The target was a putative glutamine amidotransferase from bacteria.

Target sequence: MFEGKPVIGVMPLLDEERDSYWMLPGYMKGLEEQGAIPLMPPLTGNADMLDYFLESCDGFILTGGQDVSPALYGQEPSERCGIMSGLRDCMDAYILRGAVERDKAVLGICRGHQLMNAVFGGTLYQDLPSEAPSEVEHRMKPPYDRCAHMVKLLPGAPLHALLGREDLPVNSCHHQAVKELAGPFKAMAVATDGLIEGIYMPDRRFVWGVQWHPEFSYRSSRENRDILGALVEAAKRR

Starting binder sequence: MMTVEELNEVLSKIQDARDASGAAPRRATPEDAEARDELLAVVRDAGDEDLLEHLGQYKYMNGRPFTKEEAEQLLAAVRSR

All structures and effects on binding described here were computed, not measured by experiment.

## Variant 1

After S12D and Q57F, the binder was predicted to hold the target more loosely than the baseline, here the starting design. Binder S12 in helix 1 had grazed target K141 and P142, while Q57 in helix 3 had rested against target F216. The variant had no reliable pose, so the cause remained unclear.

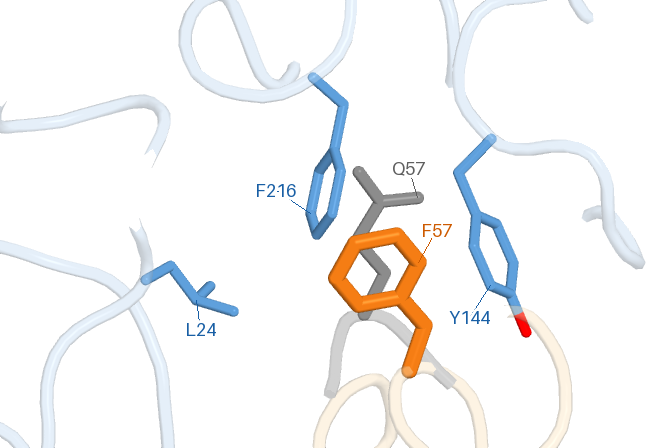
Q57F near target L24, Y144 and F216, with the old side chain gray, the new one orange and target residues blue. Only one of the repeated predictions is pictured each time, with dashes for its possible hydrogen bonds; the description keeps to bonds found in a majority of the models.

## Variant 2

Engineered into the baseline, Y58R and G63S loosened predicted binding. Binder Y58 in helix 3 had lain against target P142 and Y144, and loop residue G63 had brushed target I83. No dependable pose emerged, but arginine may have been a poor replacement for a ring stacked against other rings.

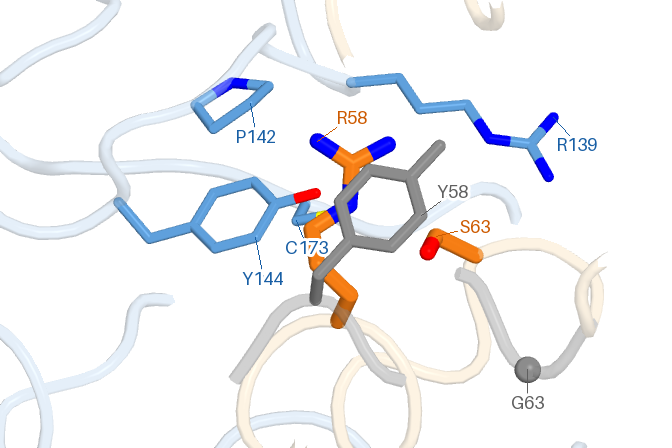
Y58R and G63S with target R139, P142, Y144 and C173.

## Variant 3

With N8V and S12W in helix 1, predicted binding stayed near the baseline. Valine added target P142 to an existing P143 contact, and tryptophan covered target K141 and P142, hydrogen-bonding to the latter's backbone. Losses elsewhere, including binder D19's salt bridge to target R139, may have offset these gains. Neither substitution was kept.

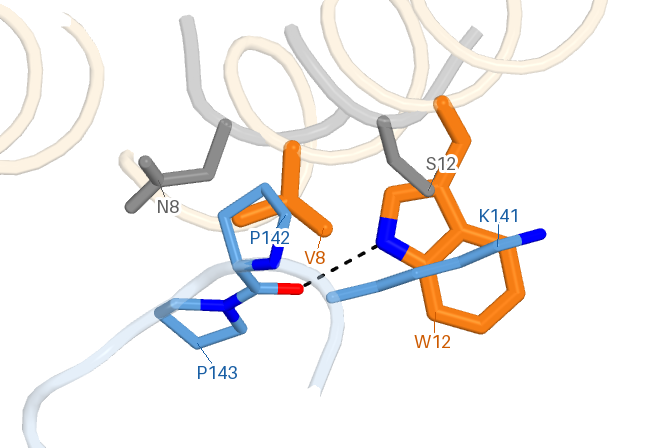
N8V and S12W with target K141, P142 and P143.

## Variant 4

Against the target, L11N and E53R made for a worse predicted binder. Binder L11 in helix 1 had skimmed target P142, and E53 in helix 3 had leaned on target P25. The variant could not be placed with confidence, leaving the result unexplained.

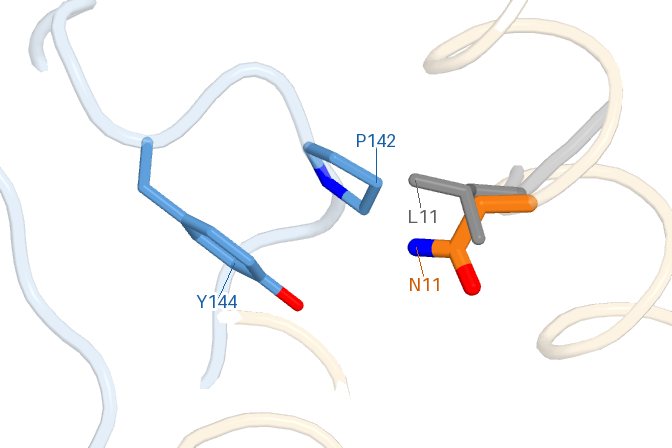
L11N near target P142 and Y144, with the variant overlaid on the earlier design's pose.

## Variant 5

For A28E and E49D, the model indicated essentially unaltered binding. The new loop glutamate formed a salt bridge with target R18 and a backbone hydrogen bond to target E17, but also approached E17's negative charge, so attraction and repulsion perhaps cancelled. Binder position 49 in helix 3 had no lasting contact either way. The baseline stood.

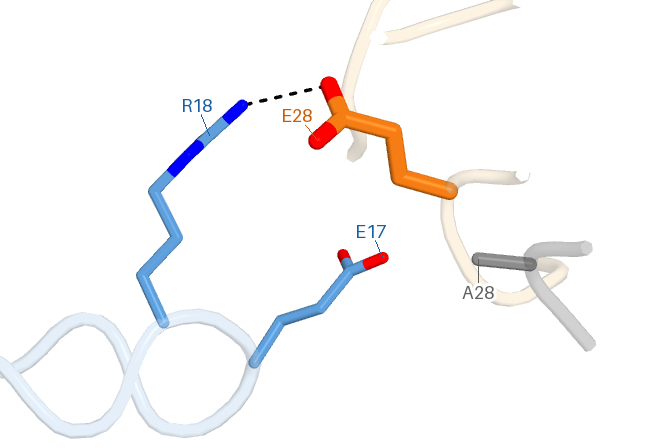
A28E with target E17 and R18.

## Variant 6

After G56A and Y60H in helix 3, the binder was predicted to hold the target far more tightly. Binder Y60 had occupied a pocket including target L13, W22, L24, G64 and F216, hydrogen-bonding to Y27, E215 and the G64 backbone. Histidine retained most of the packing but, of those bonds, only the one to Y27.

The smaller ring may have fitted more comfortably. Alanine, like the glycine it replaced, only grazed target W22 and L24, but may have steadied the helix. This variant became the baseline.

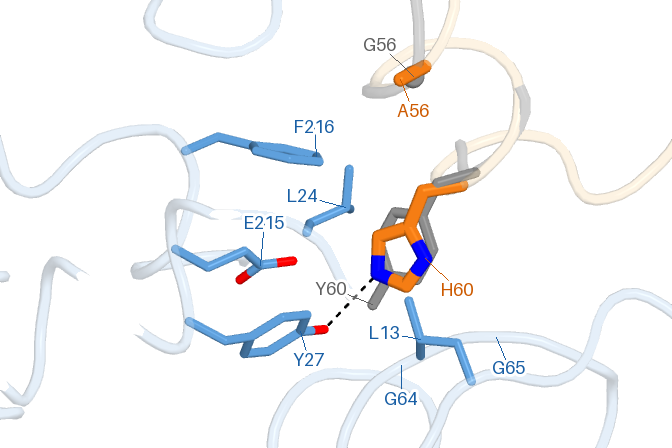
Y60H and G56A with target L13, L24, Y27, G64, G65, E215 and F216.

## Variant 7

Introduced into the new baseline, Y58H and K59R in helix 3 weakened predicted binding. Arginine preserved lysine's salt bridge to target D15 and its contact with target W22. Histidine still met target Y144 but lost P142, suggesting that position 58 benefited from the larger ring.

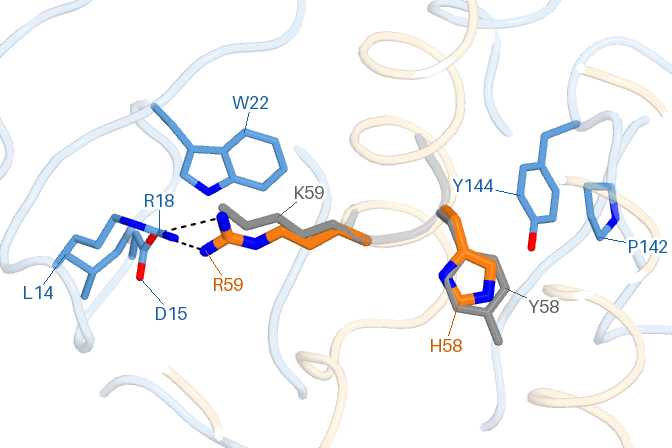
K59R and Y58H with target L14, D15, R18, W22, P142 and Y144.

## Variant 8

With D37Y and Q57S, predicted binding fell far below the baseline. Binder D37 in helix 2 had paired with target R18, and Q57 had contacted target F216. No trustworthy pose resulted, although tyrosine could not have supplied the charge and serine probably lacked glutamine's reach.

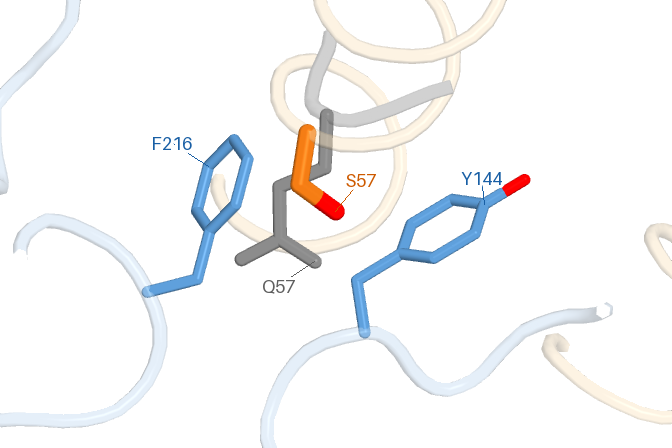
Q57S near target Y144 and F216.

## Variant 9

Q15E and A28L made for a poorer binder in the prediction. In helix 1, glutamate turned a glancing contact with target R139 into a salt bridge and also met target K141. The loop leucine lost alanine's faint contact with target E17, and binder H60 stopped packing against target Y27. The added charge pair did not ensure a net gain.

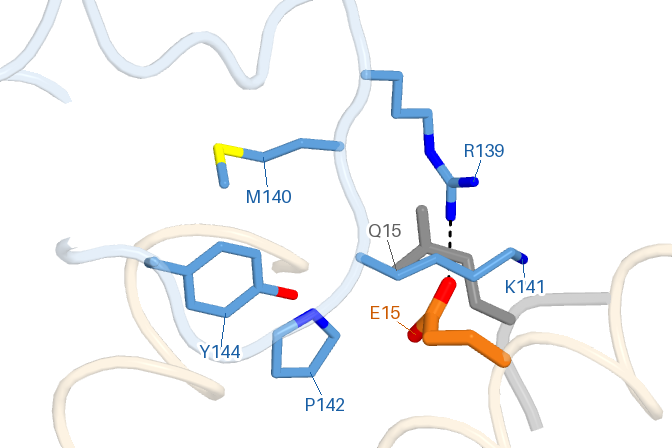
Q15E with target R139, M140, K141, P142 and Y144.

## Variant 10

For A24G and D37T, the model indicated impaired binding. Binder loop position 24 made no persistent contact before or after. Threonine gave up the salt bridge to target R18, which now lay near the like charge of binder K59. As in variant 8, losing the aspartate was a plausible cause.

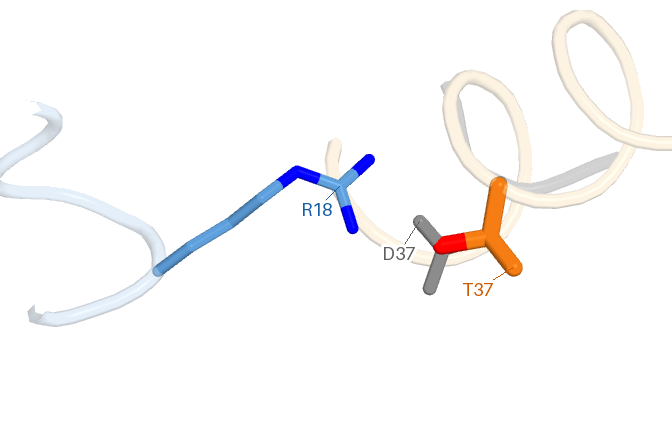
D37T with target R18.

## Variant 11

After K59R and M61A in helix 3, the binder was expected to grip the target more tightly. Arginine again maintained the contacts with target D15 and W22. Alanine kept methionine's contacts with target Y144, C173 and F216 but no longer reached H213, possibly relieving crowding. Since K59R had also appeared in a weaker variant, M61A was the likelier contributor, though it was never tested alone. Both were carried forward.

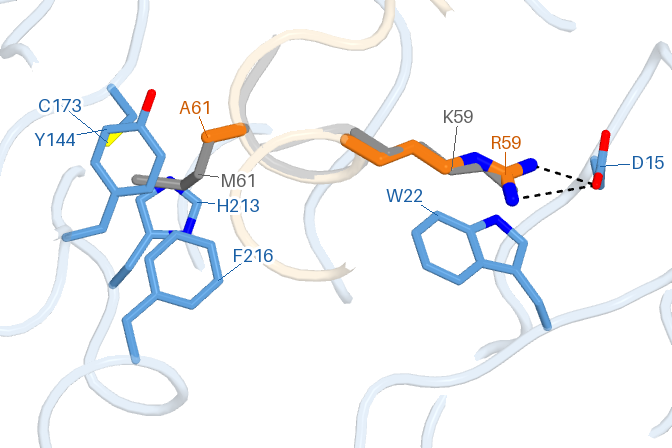
M61A and K59R with target D15, W22, Y144, C173, H213 and F216.

## Variant 12

Built into this baseline, Q15N and R36A roughly preserved predicted binding. Asparagine, like glutamine, only skirted the target loop around K141. In helix 2, alanine lost the salt bridge to target E17, while binder R27 gained one to target E16, perhaps compensating. Neither substitution was retained.

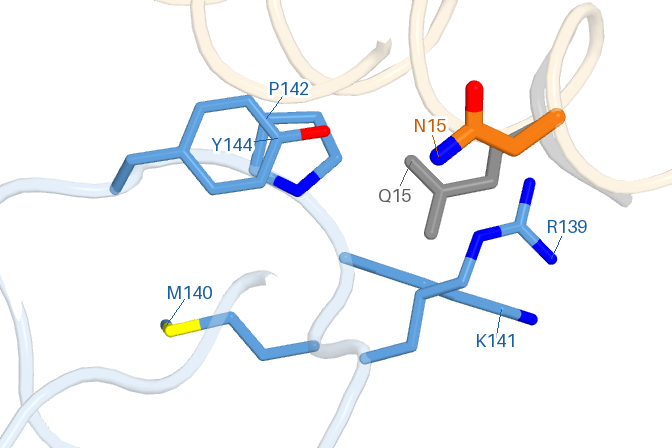
Q15N with target R139, M140, K141, P142 and Y144.

## Variant 13

With N8D and H60Y, the binder was predicted to bind much more loosely. Aspartate kept asparagine's contacts with target P142 and P143. Tyrosine regained its hydrogen bonds to target E215 and the G64 backbone, yet these brought no net benefit. The result was consistent with a pocket better suited to histidine, although the new charge at position 8 may also have mattered.

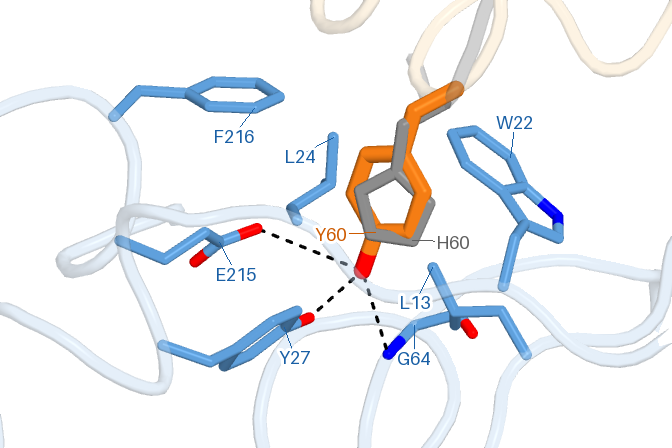
H60Y with target L13, W22, L24, Y27, G64, E215 and F216.

## Variant 14

The reversions H60Y and A61M made for a far worse predicted binder. Methionine reached target H213 again, but both residues lost contact with target F216, and binder R59 left target W22. Two bulkier neighbours may have kept helix 3 from seating properly.

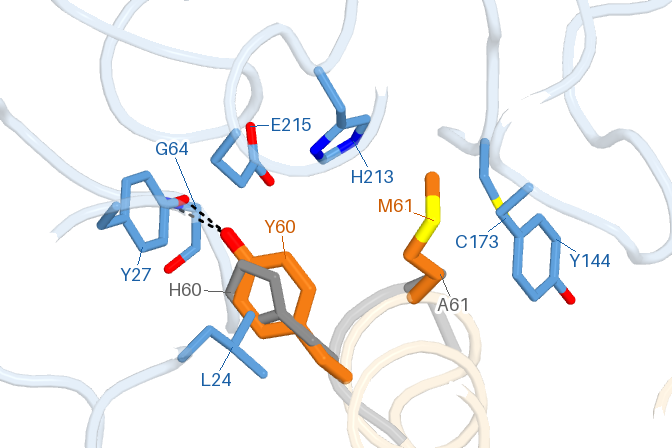
H60Y and A61M with target L24, Y27, G64, Y144, C173, H213 and E215.

## Variant 15

For A33K and R36F in helix 2, the model indicated improved binding. Where alanine had just brushed target E17, lysine lay along it and formed a salt bridge with target D19. Phenylalanine exchanged arginine's salt bridge to E17 for packing against target E17 and R18. The pair seemingly suited this charged patch by covering its side-chain stems while retaining a positive charge nearby. It became the baseline.

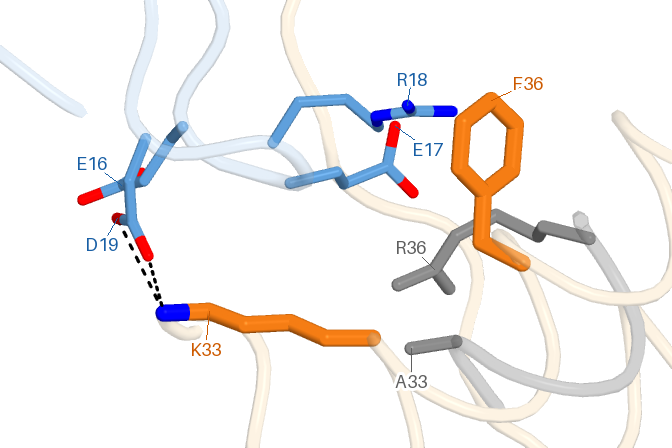
A33K and R36F with target E16, E17, R18 and D19.

## Variant 16

After A56L and H60M, the binder's predicted hold was far looser. Leucine, despite its size, still only grazed target W22 and L24. Methionine occupied the pocket and reached target G65 but lost the hydrogen bond to Y27, suggesting that nonpolar bulk was insufficient. Binder K33 also lost its salt bridge to target D19.

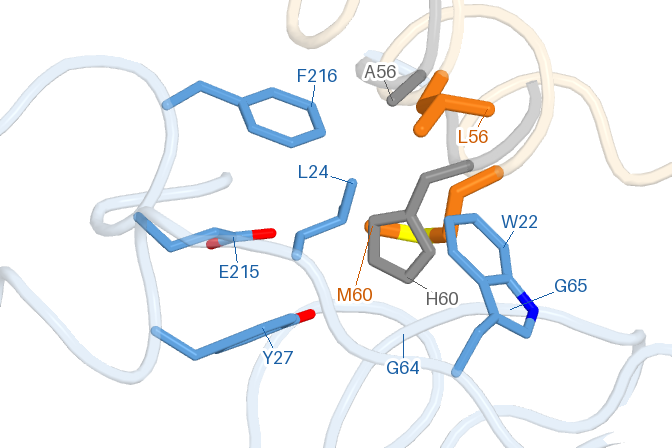
H60M and A56L with target W22, L24, Y27, G64, G65, E215 and F216.

## Variant 17

Placed in the baseline, S12D and E53R greatly loosened predicted binding. Aspartate added a salt bridge to target K141, but helix 1's contacts shifted, and binder Q15 lost its hydrogen bond to the target R139 backbone. Binder E53, which by now paired with target R219, became an arginine with no stable partner, possibly through repulsion. Both substitutions had appeared in weaker variants before, so either could have contributed.

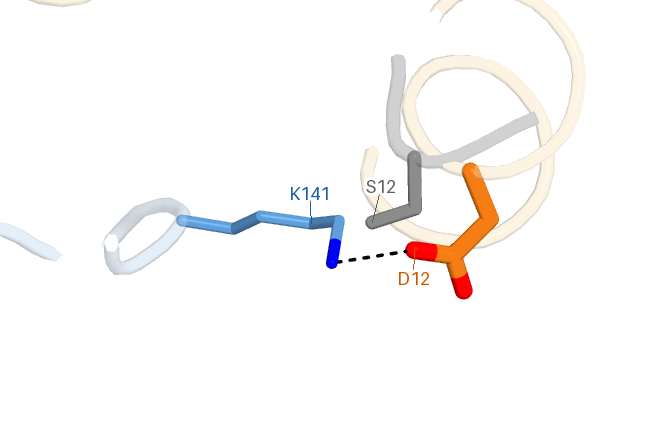
S12D with target K141, with the old binder overlaid on the new pose.

## Variant 18

With Y58R and P65F, predicted binding was much weaker than the baseline's. Binder Y58 had rested on target P142 and Y144, and loop residue P65 on target E17 and I83. As with the earlier Y58R variant, no credible pose was found. Losing the aromatic ring or the proline's rigidity could have been responsible.

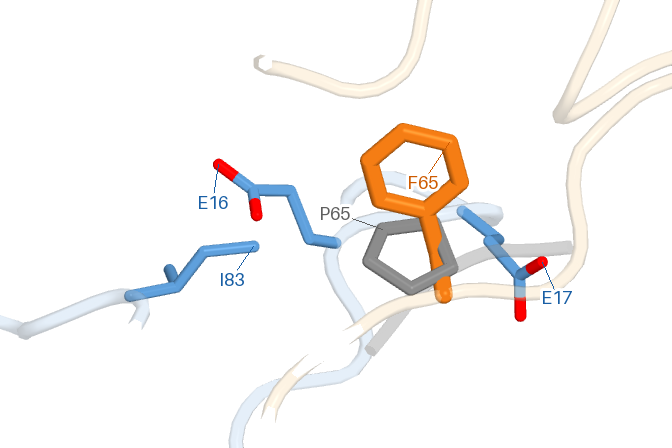
P65F near target E16, E17 and I83, with the variant overlaid on the earlier design's pose.

## The final design

Variant 15 was the best overall, carrying A33K, R36F, G56A, K59R, Y60H and M61A. It had a confidently modelled interface and was predicted to bind far better than the starting design.

Final binder sequence: MMTVEELNEVLSKIQDARDASGAAPRRATPEDKEAFDELLAVVRDAGDEDLLEHLAQYRHANGRPFTKEEAEQLLAAVRSR

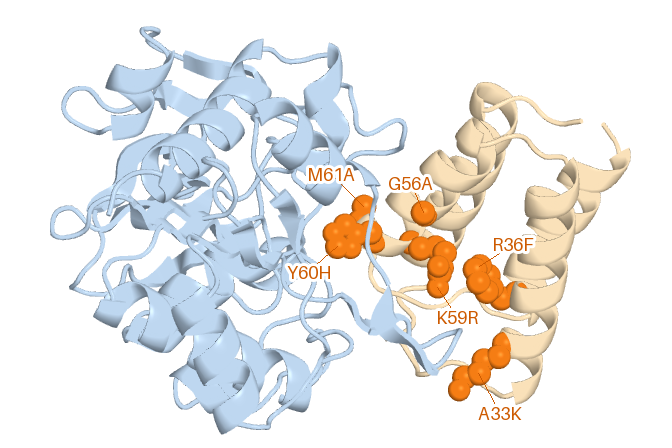
The final complex, with the target pale blue, the binder pale orange and side chains differing from the start as orange spheres.

## What the predictions favored

Because substitutions came in pairs, individual preferences remained inferences. Helix 3 carried the core of the interface. The predictions favored a compact polar ring, histidine, at binder position 60, hydrogen-bonded to target Y27, with alanines at 56 and 61. Around these, the best design had a large aromatic at 58 against target P142 and Y144, glutamine at 57 against F216, a positive side chain at 59 for D15, and glutamate at 53 for R219.

In helix 2, the predictions favored lysine at binder position 33 for target D19, phenylalanine at 36 over target E17 and R18, and aspartate at 37 for R18. In helix 1, binder D16 and D19, never varied, paired with target K141 and R139.

The changes to avoid were tyrosine or methionine at binder position 60, arginine at 53 or 58, and loss of the acid at 37. Acids added at 12 or 15 formed salt bridges, yet appeared only in variants predicted to bind more weakly.